The binder covers a patch of 30S ribosomal protein S24e, from a Euryarchaeota archaeon, made up of a largely charged face of strands, a loop bearing a proline and two leucines, and a neighbouring helical stretch.

The target sequence: MEILERKDNPLLNRVEIKFVWNHPGEGTPTRKDMVIAAAKSEPNADKNLTYIKDVRTVFGKGRTEGYALIYADKASASIEPDYVSDRHKGLFGEPNEGDGE

The starting antibody Fv, numbered sequentially along each chain: VH: QVQLVQSGGEVKKPGASVKVSCKASGYNIGDHVMSWVRQAPGQGLEWMGWILQNHGLTKYAQKVQGRVSMTIDTHTSTANMELRSLRSDDTAVYYCAKDLLDLELRGGYYGEAVWGQGTTVTVSS VL: DVVMTQSPLSLPVTLGQPASISCRSSQSLQDLGGNTKLSWFQQRPGQSPRRLIYKASNRASGVPDRFSGSGSGTDFTLKISRVEAEDVGVYYCMQYSDLPVTFGGGTKVEIK

Modelled complex:
Amino acid sequence: MEILERKDNPLLNRVEIKFVWNHPGEGTPTRKDMVIAAAKSEPNADKNLTYIKDVRTVFGKGRTEGYALIYADKASASIEPDYVSDRHKGLFGEPNEGDGE
Amino acid sequence: QVQLVQSGGEVKKPGASVKVSCKASGYNIGDHVMSWVRQAPGQGLEWMGWILQNHGLTKYAQKVQGRVSMTIDTHTSTANMELRSLRSDDTAVYYCAKDLLDLELRGGYYGEAVWGQGTTVTVSS
Amino acid sequence: DVVMTQSPLSLPVTLGQPASISCRSSQSLQDLGGNTKLSWFQQRPGQSPRRLIYKASNRASGVPDRFSGSGSGTDFTLKISRVEAEDVGVYYCMQYSDLPVTFGGGTKVEIK
């Protein structure tokens, strides 16, 4: 994953990231792959507070572009619409009571 | 029908505190962003902050940080804004405003923007 | 702070004629997802503000179609295609792309 652009959003307590993933001769990265990579690009980011949006694969080039949101905490992440949060449920196993993520 | 009804006008001395109340009806007050905006006499609009009660989120403008508290009581459907250590330049009409920012929220819909009628706060020695 | 600059400050208009109000921001209001974080408000004399436009170009519910918003990046325009007597008041743009939320200085529309 390569970061094209990064913007802090202090109003919503999140980092906004535009990225590209080059995968020539390989399959398109999964949402899980992109969440892990986006979270890894930011200090102290939590992969369970990271959301991938607007994914587009450039046909025939092995290139996937996307937009990621990395929230500072659970309260801030709770503003994500249900359709976004639902796509990210279960990426890292079944939900657990007391899971510290 | 969504309505925001604010408490009556107040006259305060410098150094005092004021609490402006905003009673909401027609929607669930804790599920929508409530903003506070003030307008000094003959001046434009100045944003003070917002609260999203059911998400546990609050943001204040840096200019009033440390002097302002915004709360919501979901039982009474009432938003409160308290401004402490008042100065003469805090003289303004204070508005509460529902869904001033068009955020996509969990649960799907941010709703129509609605403003209260305003509360005049005068700070004079 | 993001500075919002409106022009003109005062706009005398003849009934039935168009009006155009400019708003310029000191930085781009577009987020990385392509959404423009700009709204327009109308404040009639003695009244609370009312939202006309959100996301630069979307009319709020109940706002007449004579109101339209356009622009992107840092330059935005509110147009009234045919001014009516009820359109008298002060118009404000507002950005919510950065903390704090900031308003333009206002444009006073009057019937001449």

All structures and binding outcomes here are computed predictions, and none comes from an assay. Each variant is built on and compared with the best design so far, the reference. Binder residues are marked VH or VL; all others belong to the target.

## VH 105, VL 32

Would methionine in place of VH Leu105, with phenylalanine in place of VL Leu32, compromise the binder's hold? Unlikely; the predicted hold tightens, and this variant becomes the reference.

On the strands, the phenylalanine keeps Glu5, Glu16, Ile17 and Tyr67, trading Arg6 and Lys7 for Lys18. The methionine only grazes Ile79, where leucine packed, and VH Leu101 eases off Leu11. A broad ring may suit the strands' long side chains, but neither mutation is tested alone.

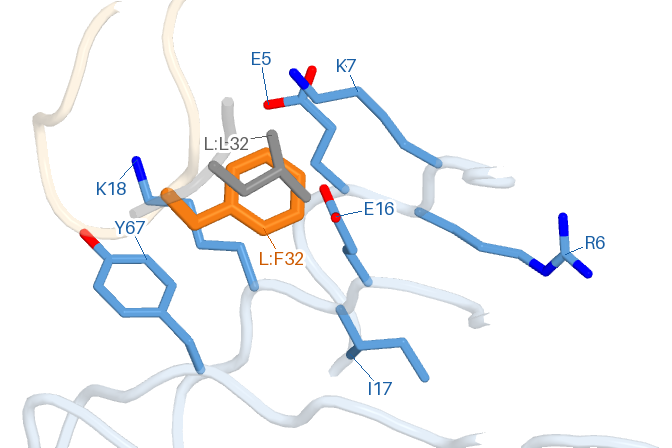
Phenylalanine (orange) in place of VL Leu32 (gray), with target residues including Glu16, Lys18 and Tyr67 in blue. Throughout, dashed lines are the polar contacts of just the one model drawn; the text follows the consensus of the predictions, so the two can differ.

## VH 50, VL 33

Does valine in place of VH Trp50, with arginine in place of VL Gly33, raise binding? It doesn't; predicted binding falls sharply.

Tryptophan rested against Leu11, which valine hardly reaches, and VH Trp47 and VH Leu57 lose their packing too. The arginine gains a salt bridge to Asp54 but sits near the like-charged Lys53. New packing elsewhere apparently cannot offset these costs.

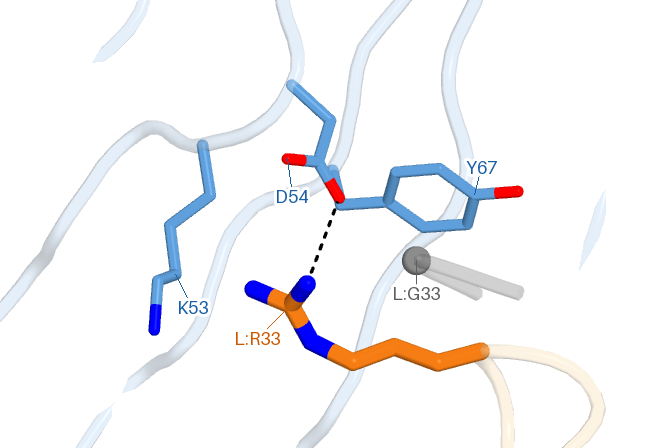
Arginine in place of VL Gly33, beside Lys53, Asp54 and Tyr67.

## VH 53, 105 and 112

Will serine in place of VH Gln53, leucine in place of VH Met105 and aspartate in place of VH Glu112 let the binder engage more strongly? No, far less strongly, by prediction.

No reliable pose emerges. The glutamine and glutamate had no steady target contact, and leucine restores the starting residue, so contacts leave this loss unexplained.

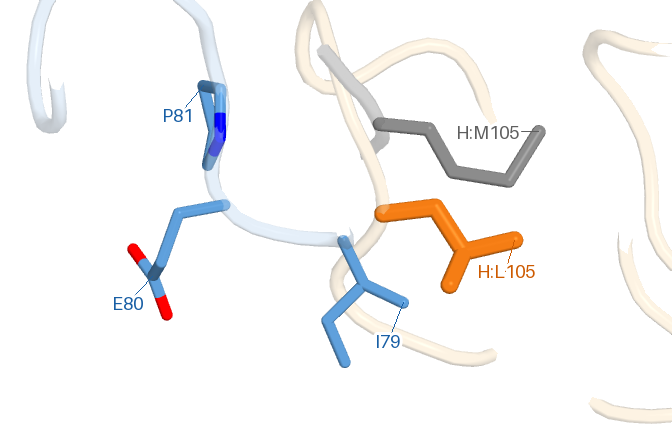
Leucine in place of VH Met105, near Ile79, Glu80 and Pro81.

## VH 104 and 106

Would you keep a variant with proline in place of VH Glu104 and lysine in place of VH Arg106? Drop it; modelled binding suffers.

Lysine retains the backbone hydrogen bond to Ile79 and packing against Asp82, though not the salt bridge. Proline, like the glutamate, only brushes Ile79 and Pro81, but its rigid backbone may constrain the loop. The two effects cannot be separated.

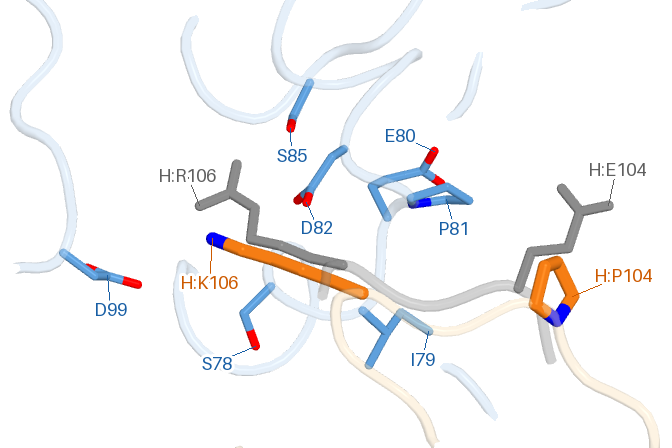
Lysine in place of VH Arg106 and proline in place of VH Glu104, near Ile79, Pro81 and Asp82.

## VH 59 and 103, VL 96

Would leucine in place of VH Lys59, isoleucine in place of VH Leu103 and arginine in place of VL Tyr96 compromise the hold? Yes, severely, the prediction says.

The binder finds no dependable placement. Leucine cannot reproduce the lysine's hydrogen bonds to Asn13 and the Pro10 backbone, isoleucine may fit Leu12 differently, and arginine could bring charge beside nonpolar Leu11.

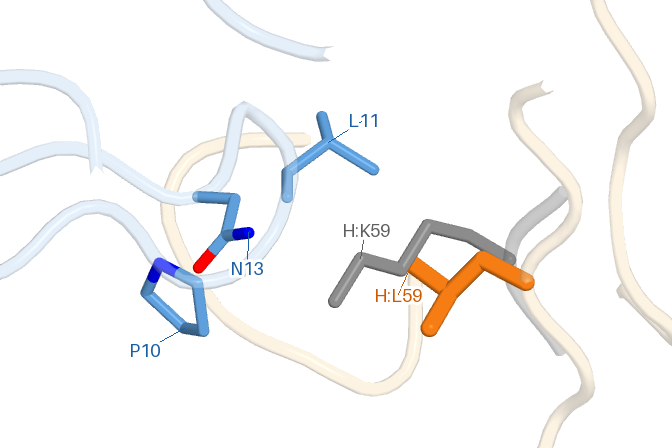
Leucine in place of VH Lys59, with Pro10, Leu11 and Asn13.

## VH 106, VL 31 and 32

Does binding rise with tyrosine in place of VH Arg106, tyrosine in place of VL Asp31 and leucine in place of VL Phe32? It doesn't; computed binding drops steeply.

The leucine keeps the ring's partners, and VL Tyr31 gains packing against Lys7, Asn9 and Glu16. But the pose shifts: VH Tyr106 leaves Ile79 and Asp82 for Lys53, Tyr67 and Leu69, and VH Trp47 loses Leu11. The new contacts may come at the expense of overall fit.

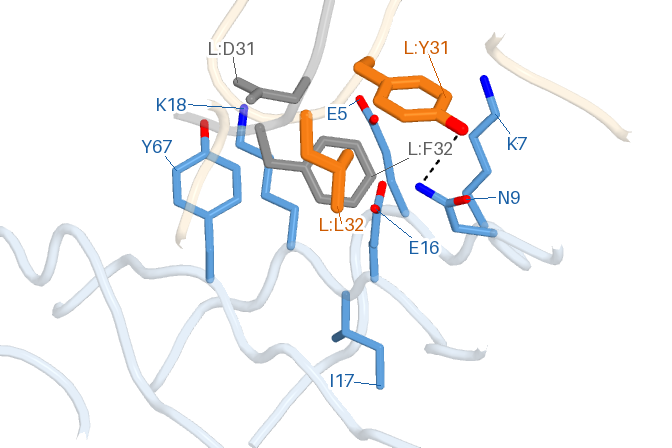
Leucine in place of VL Phe32 and tyrosine in place of VL Asp31, near Lys7, Glu16 and Tyr67.

## VH 101 and 104

Will glycine in place of VH Leu101 and histidine in place of VH Glu104 strengthen engagement? No, it is predicted to weaken greatly.

The pose becomes uncertain. The leucine only skimmed Leu11, and the glutamate Ile79 and Pro81, so the cause may lie in the shape of their loop, CDR-H3.

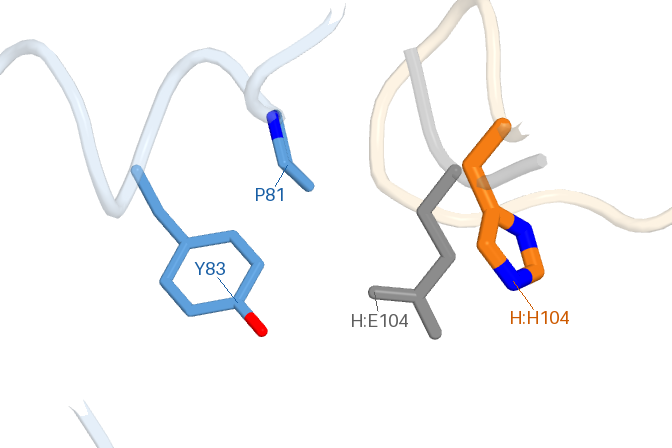
Histidine in place of VH Glu104, with Pro81 and Tyr83.

## VH 55, VL 30 and 32

Would you keep arginine in place of VH His55, glutamate in place of VL Gln30 and isoleucine in place of VL Phe32? Drop them; expected binding declines.

Both VL positions retain their partners. Histidine hydrogen-bonded to the backbone and side chain of Ser78, whereas arginine keeps only the backbone bond. That loss, or the missing aromatic ring on the strands, could be responsible.

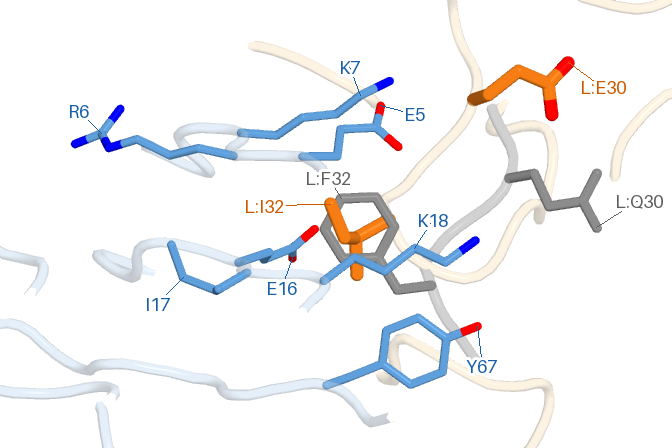
Isoleucine in place of VL Phe32 and glutamate in place of VL Gln30, near Lys7, Glu16 and Tyr67.

## VH 101, VL 97 and 98

Would asparagine in place of VH Leu101, alanine in place of VL Ser97 and serine in place of VL Asp98 loosen the hold? Yes, the modelled hold is far weaker.

No trustworthy pose remains. The original residues made only glancing contact with Asn9, Pro10 or Leu11, too little to explain so large a loss.

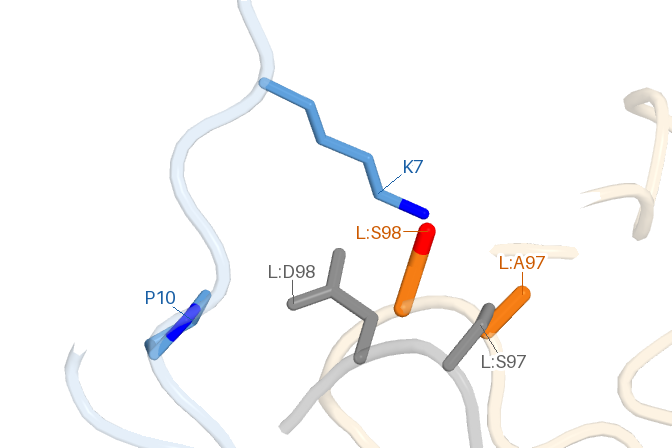
Alanine in place of VL Ser97 and serine in place of VL Asp98, with Lys7 and Pro10.

## VH 101, VL 32

Does asparagine in place of VH Leu101 raise binding when paired with serine in place of VL Phe32? It doesn't; predicted binding is much lower.

Again the placement is unresolved. Serine is probably too small to span the strands from Glu5 to Tyr67 as the ring did, though the recurring asparagine is also suspect.

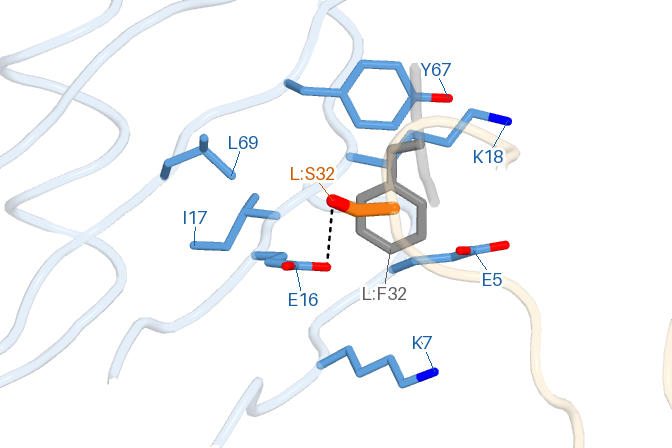
Serine in place of VL Phe32, with Glu5, Ile17 and Tyr67.

## VH 55, VL 98 and 99

Will asparagine in place of VH His55, serine in place of VL Asp98 and tyrosine in place of VL Leu99 make the binder engage more strongly? No, computed engagement is far weaker.

Without a credible pose, only the old contacts guide us. Tyrosine may crowd Pro10 and Leu11, where leucine nestled, and asparagine may miss the histidine's bonds to Ser78.

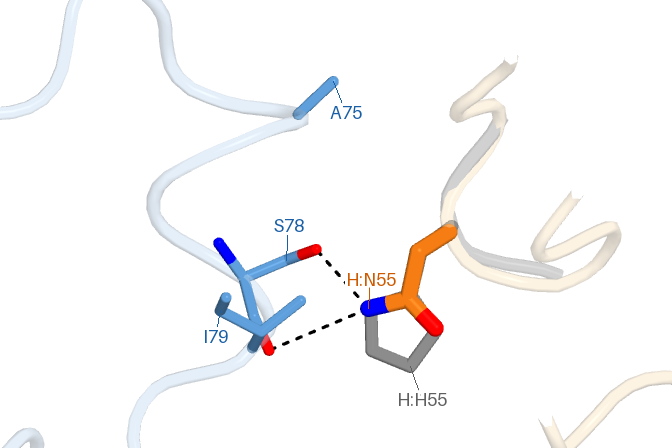
Asparagine in place of VH His55, with Ala75, Ser78 and Ile79.

## VH 52, VL 32

Would you keep methionine in place of VH Leu52 with tyrosine in place of VL Phe32? Drop this variant; predicted binding worsens.

Methionine packs against Ile79, which leucine scarcely reached. Tyrosine gains Leu69 and a hydrogen bond to Lys53 but gives up Glu5, Ile17 and Lys18. Its hydroxyl may draw the ring out of a better seat.

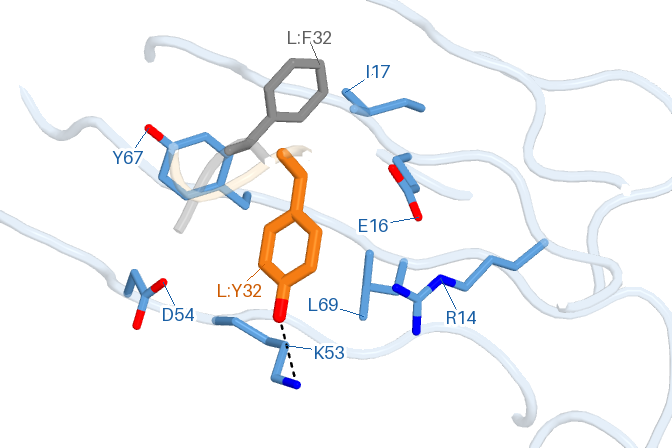
Tyrosine in place of VL Phe32, near Glu16, Lys53, Tyr67 and Leu69.

## VH 106, VL 60

Would glycine in place of VH Arg106 and aspartate in place of VL Ala60 compromise the hold? Unlikely; it is expected to tighten, and both mutations enter the reference.

Glycine gives up the Asp82 salt bridge and the Ile79 backbone bond, lying only lightly against Ile79, Glu80 and Pro81. VL position 60 has no steady contact before or after. Contacts do not explain the gain; perhaps glycine lets the loop relax.

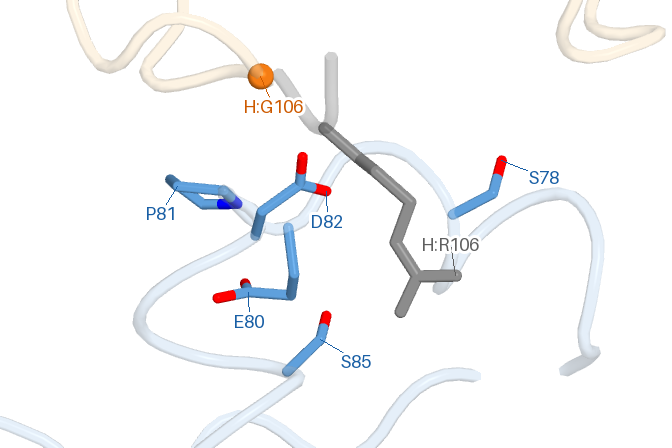
Glycine in place of VH Arg106, near Glu80, Pro81 and Asp82.

## VH 55, VL 33

Does leucine in place of VH His55, with phenylalanine in place of VL Gly33, raise binding? It doesn't; modelled binding falls a long way.

The complex has no convincing arrangement. Leucine's side chain cannot hydrogen-bond to Ser78, and a ring may not fit where glycine lay beside Asp54 and Tyr67.

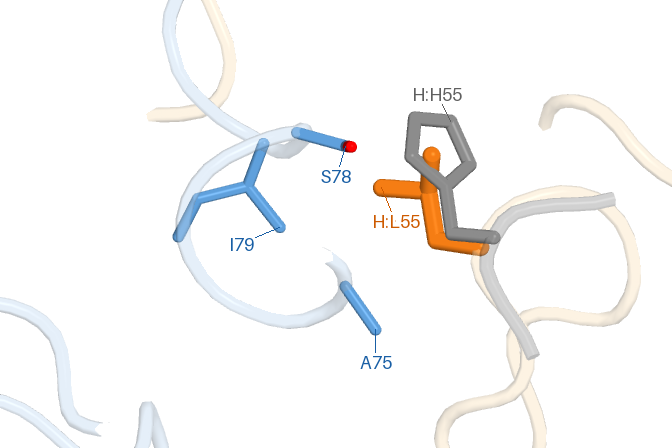
Leucine in place of VH His55, with Ala75, Ser78 and Ile79.

## VH 59 and 101, VL 99

Will serine in place of VH Lys59, glutamine in place of VH Leu101 and aspartate in place of VL Leu99 strengthen engagement? No, the prediction is for much weaker binding.

The pose is again in doubt. All three original residues bordered Leu11. Serine is probably too short to bond with Pro10 and Asn13, and aspartate would put charge against a hydrophobic patch.

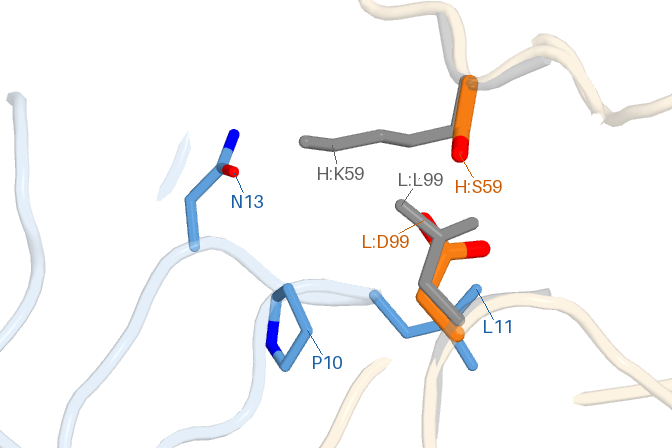
Serine in place of VH Lys59 and aspartate in place of VL Leu99, laid onto the reference pose beside Pro10, Leu11 and Asn13.

## VH 102 and 109, VL 28

Would you keep tyrosine in place of VH Asp102, asparagine in place of VH Tyr109 and asparagine in place of VL Ser28? Keep them; predicted binding improves, making this the reference.

Neither VH position touches the target steadily, before or after. VL Asn28 just reaches Lys7, while VL Gln30 and VL Phe32 lose contacts they had with it in the previous reference. The benefit may be indirect, since these contacts do not account for it.

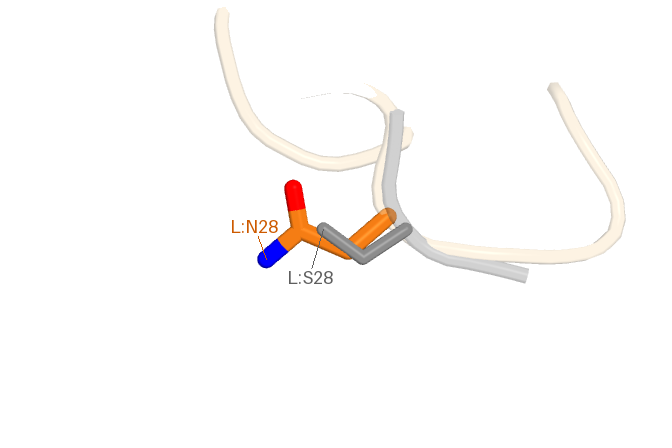
Asparagine in place of VL Ser28, with no target residue near enough to draw.

## What the target wants

This last variant is the best overall, predicted to bind far better than the start. It carries VH Tyr102, Met105, Gly106 and Asn109, with VL Asn28, Phe32 and Asp60.

Its sequence: VH: QVQLVQSGGEVKKPGASVKVSCKASGYNIGDHVMSWVRQAPGQGLEWMGWILQNHGLTKYAQKVQGRVSMTIDTHTSTANMELRSLRSDDTAVYYCAKDLLYLEMGGGNYGEAVWGQGTTVTVSS VL: DVVMTQSPLSLPVTLGQPASISCRSSQNLQDFGGNTKLSWFQQRPGQSPRRLIYKASNRDSGVPDRFSGSGSGTDFTLKISRVEAEDVGVYYCMQYSDLPVTFGGGTKVEIK

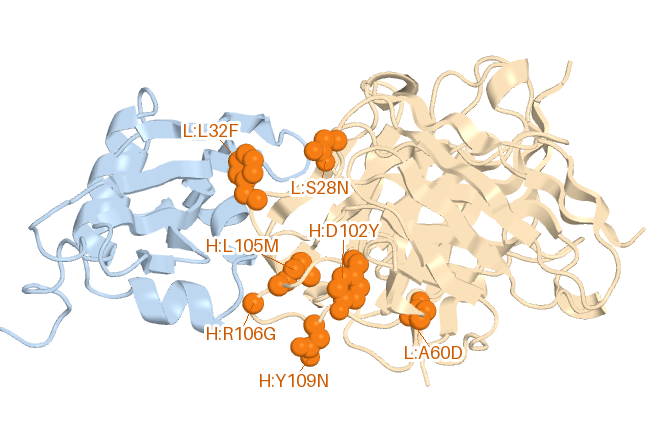
The final complex, with the target pale blue, the binder pale orange and the mutated side chains as orange spheres.

The predictions favor a hydrophobic enclosure for the target's leucine loop: VH Trp47, VH Trp50, VL Leu99 and VL Val101 around Leu11, and VH Leu103 against Leu12. Beside it, they favor hydrogen bonds from VH Lys59 to Pro10 and Asn13, and from VH His55 to Ser78. Nonpolar VH Leu57 and VH Met105 cover the helix, where VH Gly106 bonds to the Ile79 backbone in the final model, with no need for a salt bridge to Asp82. On the strands, phenylalanine is the preferred residue at VL 32.

Because mutations always come in groups, each preference is an inference. With that caution, the predictions argue against shrinking or charging the side chains around Leu11, replacing the hydrogen-bonding histidine and lysine, or adding bulk at VL Gly33.